# Replacements in a helical minibinder against a Legionella DUF7681 family protein

The starting design was an 86-residue minibinder that laid its first and third helices against a mostly helical surface of a DUF7681 family protein from Legionella pneumophila. All structures and binding effects described here are a prediction model's presumably reasonable guesses, and none was measured.

Target sequence (possibly one domain of the protein): MMSDRFRKNYHQLVKENSDLIIEMKSKAEELDTLFSLVPSREMSLAITNLEQAMMWATKAVVLQDEHTKEPIRK

Starting binder sequence: SEEQQRQLRQLLRRALGLVDSTRAVVRSGDFGPEGDRAFRALVDDTRSIASDFRRVGKDSPSAQQAAANLEQVADALIAWREPAAQ

A model of the two together, with the target as the first chain:
């Protein structure tokens, strides 16, 4: 009983994060095609940094979810 | 906090939207007044999102790194569009 409830809650959390990761990967593919349209050093830097920003932002969201259960003082 | 999580998720969504905005600017090839306006809006949005990541995610190293990368995006976009007009 308790393990079934835990399993359902875990799957919901994984699905929400999985949907975000899928969206980020879709946007990364769009960025790769953009480099093909304007192959320049400056655009390559912009694309690379935007991809990195998306990955770091996703990590911030995912890690913040895991840390929201930490005790609040005492 | 739940508010911080909501704000970080919103900022992630805004950052994902920068991909669409960047593509639109690049594909338009418009260097006239309307193109400049769209380009400036893109740079301003990128910097605003970075500033919000720094503010909302003061206790998140990942949010700070996201902000740093977005600042680099803005600088690179400016260099791409105005390489000699600095």
């Amino acid at each position: 009983m308790m393990s079934d409830r835990f399993r359902k809650n875990y799957h919901q959390l994984v699905k929400e994060n999985s949907d975000l990761i899928i969206e980020m990967k879709s946007k990364a593919e769009e960025l790769d095609t953009l480099f093909s349209l304007v192959p320049s050093r400056e655009m390559s830097l912009a694309i690379t940094n935007l991809e990195q920003a998306m990955m770091w932002a996703t990590k911030a969201v995912v890690l913040q979810d895991e840390h929201t259960k930490e005790p609040i003082r005492k | 906090s739940e508010e911080q999580q909501r704000q970080l998720r919103q900022l992630l969504r805004r950052a994902l939207g920068l991909v669409d905005s960047t593509r639109a600017v690049v594909r338009s090839g418009d260097f006239g007044p309307e193109g400049d306006r769209a380009f400036r809006a893109l740079v301003d949005d990128t910097r605003s999102i970075a500033s919000d990541f720094r503010r909302v995610g003061k206790d998140s190293p990942s949010a700070q790194q996201a902000a740093a990368n977005l600042e680099q995006v803005a600088d690179a976009l400016i260099a791409w569009r105005e390489p000699a007009a600095q």

On binder helix 1, Leu12, Leu16, Val19 and Val26 followed a nonpolar strip that included the target's Leu20, Met24, Leu31, Leu34, Met43 and Met54, with salt bridges alongside. Binder helix 3 ran from Ser62 to Trp80 and crossed the target's Ala57, Ala53 and Ala46. Helix 2 contributed Phe53, which also met target Ala57.

Each candidate was made from, and compared with, the best design so far, called the parent. Replacements were carried forward only when a candidate ranked higher.

## The middle of helices 3 and 1

The first candidate, p.Asn69Arg in helix 3, ranked about level with the parent. Binder Asn69 had hydrogen-bonded to the target's Asn49 and Gln52 while resting against Gln52 and Ala53. Arginine kept the packing and the bond to Asn49 but lost the bond to Gln52, which suggests that the original hydrogen-bond pattern was not essential.

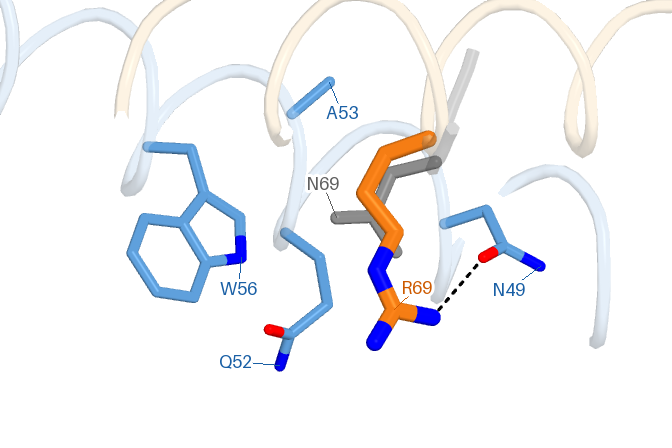
The p.Asn69Arg site, with the old side chain in gray, the new one in orange, and target Asn49, Gln52, Ala53 and Trp56 in blue. The close-ups each come from a single predicted structure, whose polar contacts are dashed; the text follows the consensus of the predictions, so the two can differ.

For p.Val19Trp/p.Leu70Gln, in helices 1 and 3, the predicted effect was negative. Tryptophan met the same target residues as valine (Lys27, Leu31, Leu50 and Met54), and glutamine still touched target Ala53, while binder Leu12 lost contact with target Val61. The indole may have crowded its site, or the polar amide may have been a poor substitute for leucine in a nonpolar setting. Neither replacement was tested alone.

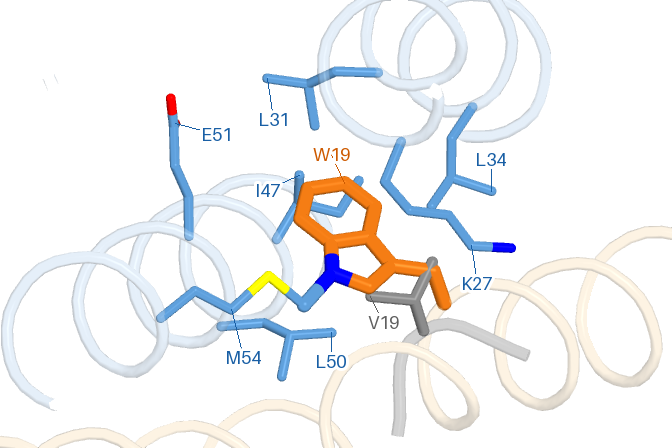
Binder p.Val19Trp among target residues including Lys27, Leu31, Leu50 and Met54.

## The polar edges of helix 1

Near the start of helix 1, p.Gln5Trp/p.Arg9Met had a neutral predicted effect. The binder gave up the hydrogen bond from Gln5 and the salt bridge from Arg9, both to target Asp65. Instead, tryptophan lay against the target's Val61, Gln64 and Asp65, and methionine against its Leu20 and Val61. New nonpolar contact may have offset the lost polar bonds.

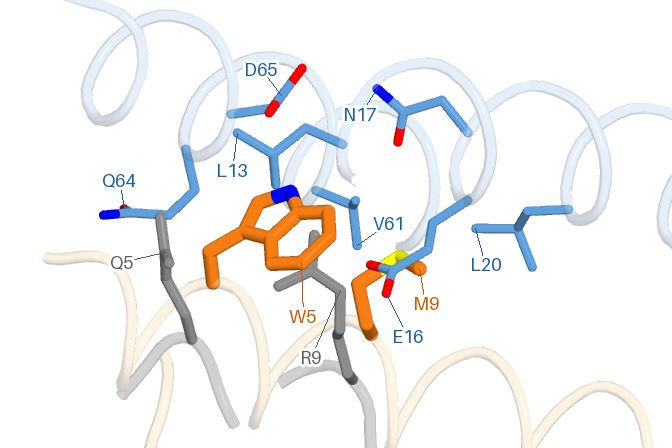
Binder p.Gln5Trp/p.Arg9Met near target Leu20, Val61, Gln64 and Asp65.

Farther along, p.Asp20Tyr left the ranking essentially unchanged. The aspartate had formed a salt bridge with target Lys27 but also sat close to the like-charged target Glu30. Tyrosine made no consistent contact, so removing an attraction and a repulsion together may have roughly cancelled out.

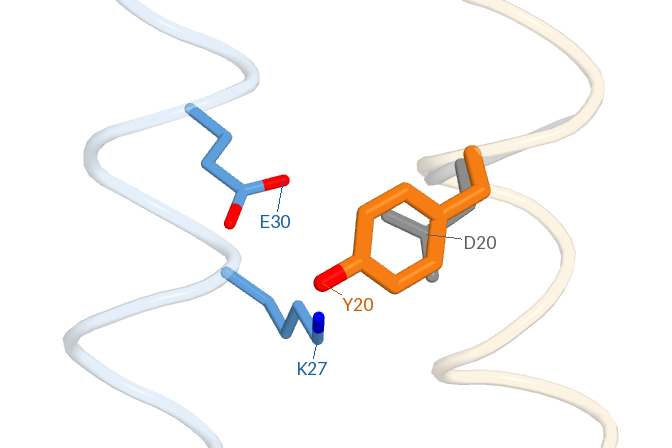
The p.Asp20Tyr site with target Lys27 and Glu30.

## Around the target's alanines

The candidate p.Leu12Ala/p.Ala76Arg ranked alongside the parent. In helix 1, alanine kept leucine's contacts with target Leu20 and Ala57 but fell short of Val61. In helix 3, arginine stayed against target Leu45 and Ala46 and added a salt bridge to Glu42. Either both replacements mattered little, or a loss at one site balanced a gain at the other.

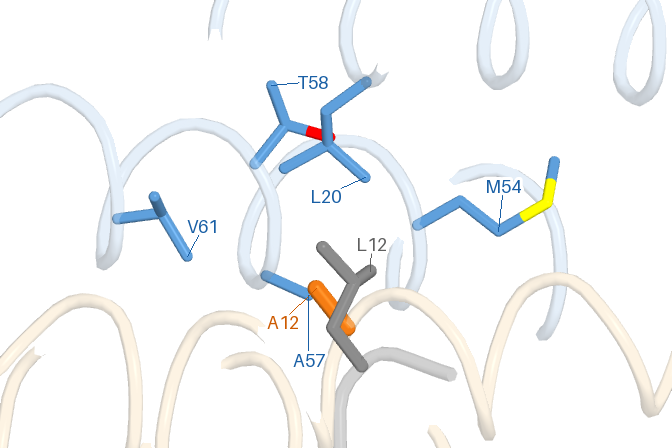
Binder p.Leu12Ala facing target Leu20, Ala57 and Val61.

With p.Ala76Lys alone, the predicted effect was neutral. Lysine touched target Leu45 and Ala46 as alanine had, without the salt bridge that arginine made. This position apparently had room for a long, positively charged side chain but no particular need for one.

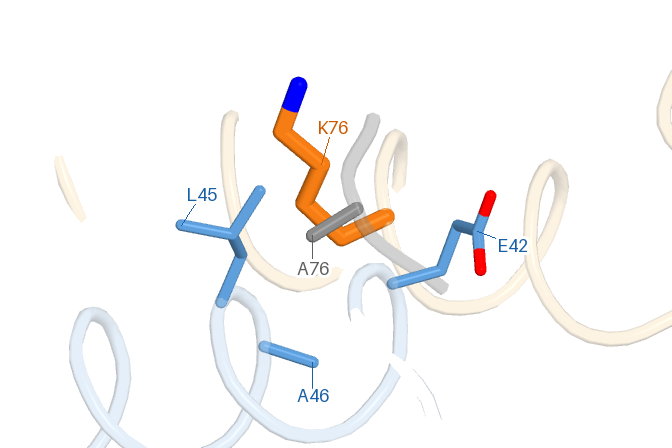
The p.Ala76Lys site beside target Glu42, Leu45 and Ala46.

Earlier in helix 3, p.Ala66Arg/p.Asn69Gln ranked far lower. In the parent, binder Ala66 had nestled against target Trp56 and Ala57, about a turn from the hydrogen bonds of binder Asn69. The candidate could not be placed reliably on the target, so its contacts are unknown. Arginine plausibly did not fit where a methyl group had sat, particularly as position 69 had already tolerated a longer residue, but p.Ala66Arg was never isolated.

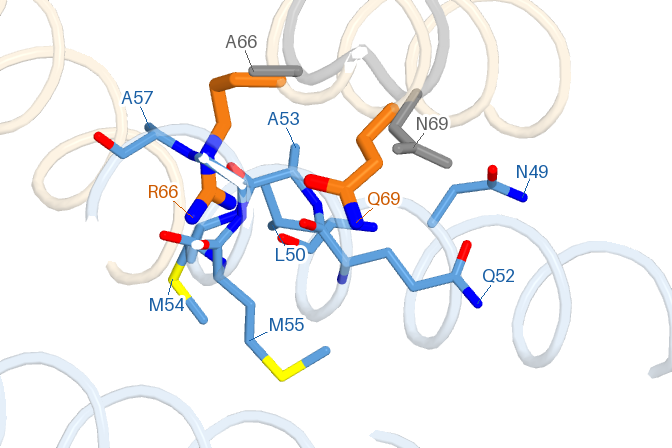
Binder p.Ala66Arg/p.Asn69Gln laid onto the parent's pose, with target Asn49, Gln52, Ala53, Trp56 and Ala57.

Enlarging two nonpolar residues of helix 1 through p.Leu12Phe/p.Val26Leu made no clear difference to the ranking. Phenylalanine kept target Leu20 and Ala57, reached Met24, Met54 and Thr58, and lost Val61. Leucine met target Leu34, Val38 and Met43 just as valine had. Meanwhile, binder Val19 lost target Leu50 and Met54, so packing may have been redistributed with no net benefit.

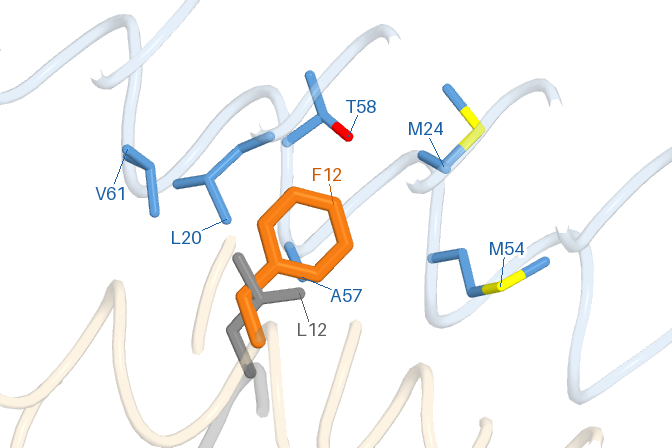
Binder p.Leu12Phe among target Leu20, Met24, Met54, Ala57 and Thr58.

## The flanks of the interface

At the near end of helix 3, p.Ser62Gly was predicted to be neutral. Serine had rested against the target's Trp56, Lys59 and Ala60, whereas glycine only grazed Trp56, Ala57 and Ala60. The serine side chain therefore seemed to contribute little.

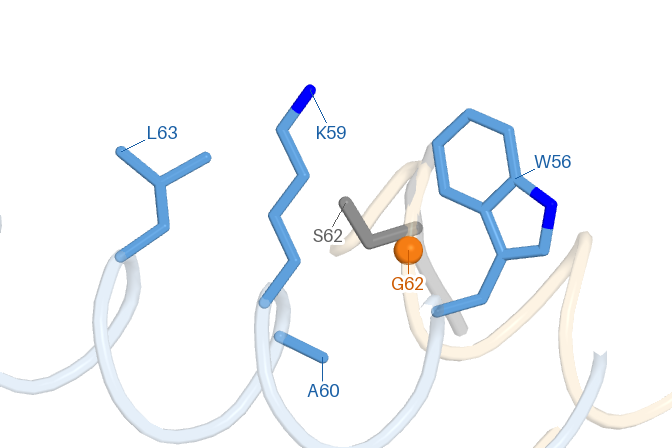
The p.Ser62Gly site with target Trp56, Lys59, Ala60 and Leu63.

Midway along the same helix, p.Gln72Arg ranked neither clearly higher nor lower. Both side chains leaned on target Asn49, and the added positive charge found no salt-bridge partner on the target.

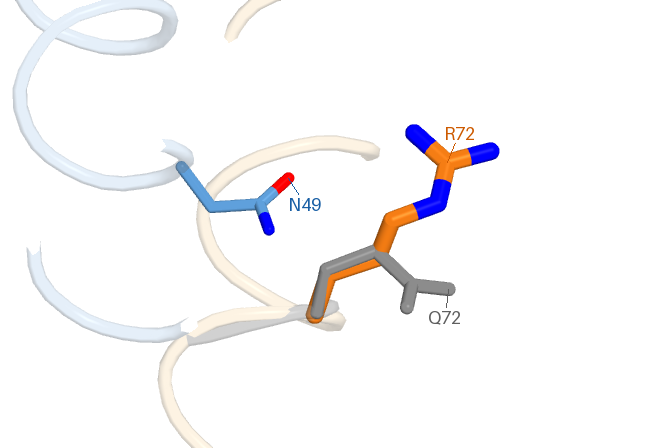
Binder p.Gln72Arg next to target Asn49.

Shortening a side chain on each of helices 1 and 3, p.Leu18Val/p.Gln65Ala, had a neutral predicted effect. Valine still reached target Leu50, and alanine still reached target Trp56, which gained a hydrogen bond with binder Asn69. The smaller residues appeared sufficient to maintain these contacts.

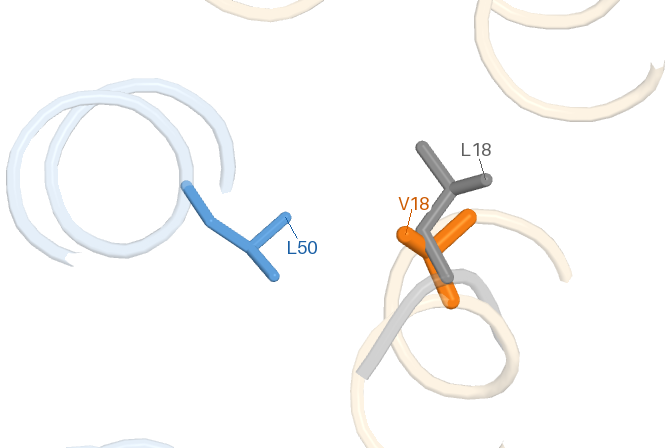
The p.Leu18Val site against target Leu50.

The pair p.Asp20Lys/p.Asn69Phe ranked about the same as the parent. Lysine lost aspartate's salt bridge to target Lys27 and only brushed target Glu30, so reversing the charge produced no new ion pair. Phenylalanine exchanged asparagine's hydrogen bonds for packing across the target's Asn49, Gln52, Ala53 and Trp56. Aromatic contact may have stood in for polar bonding there.

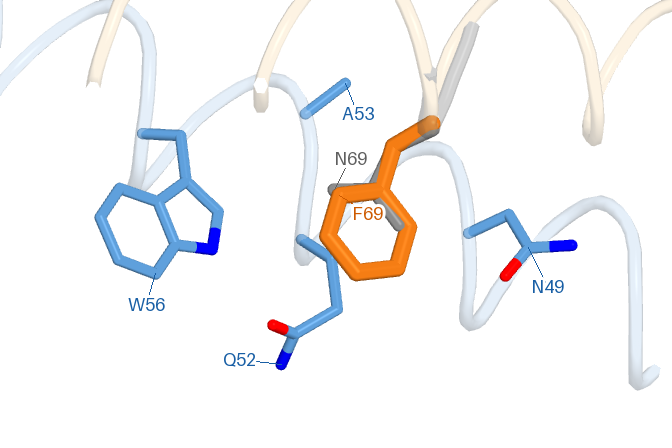
Binder p.Asn69Phe with target Asn49, Gln52, Ala53 and Trp56.

The predicted effect of p.Leu8Tyr/p.Leu77Ile was negligible. Early in helix 1, tyrosine lay against target Gln64 as leucine had, with no new hydrogen bond to the target. Late in helix 3, isoleucine made only faint contact with target Ala46, which leucine had met more fully. The pair seemed to tolerate that loosening.

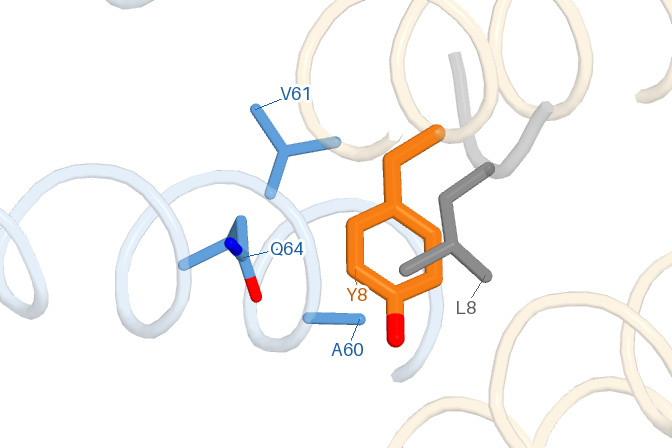
The p.Leu8Tyr site near target Ala60, Val61 and Gln64.

## Helix 1 along the target's first long helix

With p.Arg13Tyr, the ranking held steady. Arginine's salt bridge to target Glu23 gave way to tyrosine contact with target Leu20, and binder Val19 lost touch with target Met54. Here too, a nonpolar contact may have compensated for an ion pair.

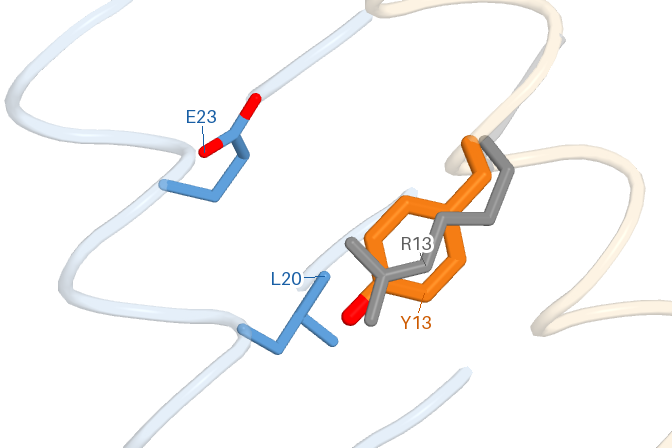
Binder p.Arg13Tyr beside target Leu20 and Glu23.

The charge reversal p.Arg27Asp, at the far end of helix 1, was neutral in the prediction. Arginine had only skimmed target Leu37, and aspartate had no lasting target contact, consistent with a peripheral position. Elsewhere, binder Thr22 gained target Met43 and binder Val19 lost target Met54.

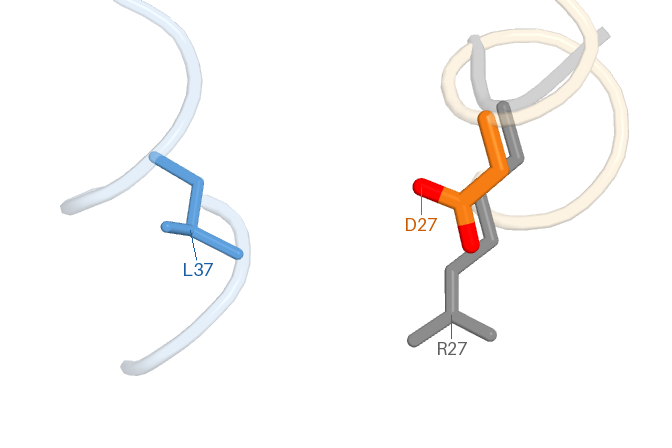
The p.Arg27Asp site with target Leu37.

In the middle of helix 1, p.Leu16Phe ranked higher and became the new parent. Phenylalanine touched the same target residues as leucine: Glu23, Met24, Lys27 and Met54. The partners alone therefore do not explain the gain. A reasonable inference is that the broad ring filled the site better, since methionines pack well against aromatic rings, and the methylene groups of glutamate and lysine can line a nonpolar pocket.

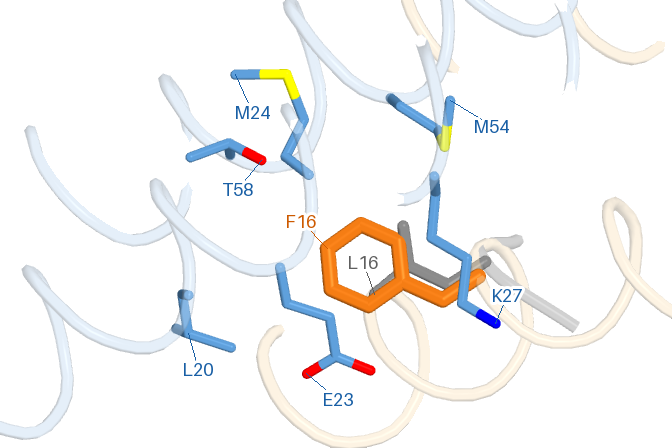
Binder p.Leu16Phe among target Glu23, Met24, Lys27 and Met54.

## The ends of helix 3 and the patch at target Leu20

On the Phe16 parent, p.Ser62Val had no appreciable predicted effect. Valine kept serine's contacts with target Trp56, Lys59 and Ala60, while hydrogen bonds appeared between binder Gln4 and target Gln64 and between binder Asn69 and target Trp56. Together with the glycine result, this suggested that position 62 accepted various small residues and did not need a hydroxyl.

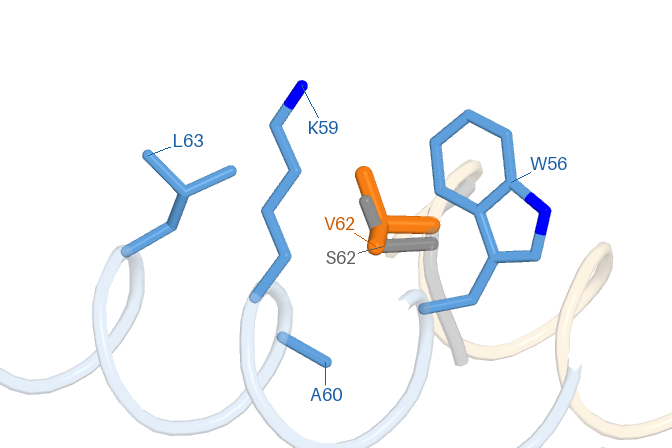
The p.Ser62Val site near target Trp56, Lys59, Ala60 and Leu63.

For p.Leu12Ala/p.Pro83Arg, the predicted effect was positive, and both replacements were kept. In helix 1, alanine retained target Leu20 and Ala57 but gave up Thr58 and Val61. At the end of helix 3, proline had made no consistent target contact, while arginine lightly touched target Glu42. Binder Arg13 and Phe16 now reached target Leu20, and binder Val19 exchanged target Leu50 for Glu30. Binder Gln5 lost its hydrogen bond to target Asp65, and binder Ser62 lost contact with target Trp56.

The smaller alanine may have let helix 1 settle around Phe16. Alternatively, replacing proline may have steadied the end of helix 3 while bringing positive charge near target Glu42. Neither replacement can take the credit alone, and p.Leu12Ala had earlier been neutral with a different partner on a different parent.

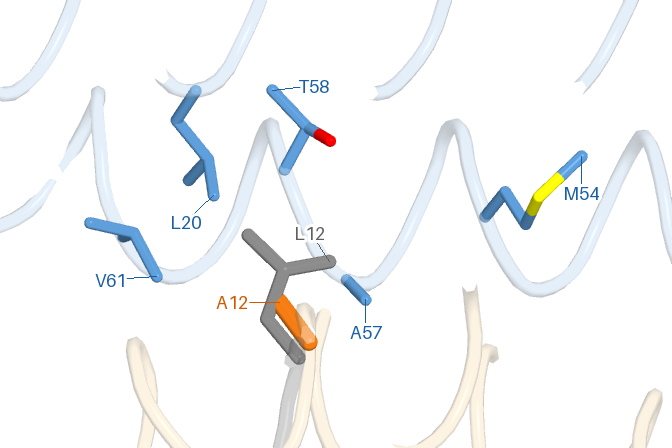
Binder p.Leu12Ala with target Leu20, Met54, Ala57, Thr58 and Val61.

## The whole interface

The best design overall was p.Leu12Ala/p.Leu16Phe/p.Pro83Arg. It ranked far higher than the starting design, and its interface was predicted with confidence.

Final binder sequence: SEEQQRQLRQLARRAFGLVDSTRAVVRSGDFGPEGDRAFRALVDDTRSIASDFRRVGKDSPSAQQAAANLEQVADALIAWRERAAQ

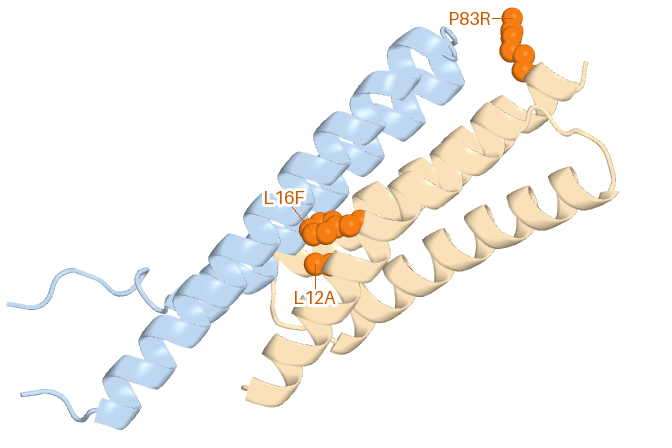
The final complex, with the target in pale blue, the binder in pale orange, and side chains that differ from the start as orange spheres.

The predictions favored a helix 1 that covered the target's nonpolar strip with well-matched side chains. The clearest preference was phenylalanine over leucine at binder position 16, against target Met24 and Met54. Binder Val19, Thr22 and Val26 continued that surface toward target Leu34 and Met43. Alanine at binder position 12 was favored in combination with Phe16 and Arg83.

On helix 3, the favored design kept the small Ala66 against target Trp56 and Ala57. Its nonpolar Leu70, Val73 and Leu77 covered target Ala53, Leu50 and Ala46, and its Trp80 lay over target Val38, Glu42 and Met43. Binder Thr22, Val73 and Trp80 were never varied, so their roles rest on modelled contacts alone.

Binder Arg9, Arg13, Asp20 and Arg23 complemented the target charges bordering the strip, although the candidates that altered the first three were neutral, as were the single replacements at 62, 69, 72 and 76. The combinations to avoid, according to the predictions, were a bulky residue at binder position 19 with a polar one at 70 and, above all, arginine at 66 with glutamine at 69.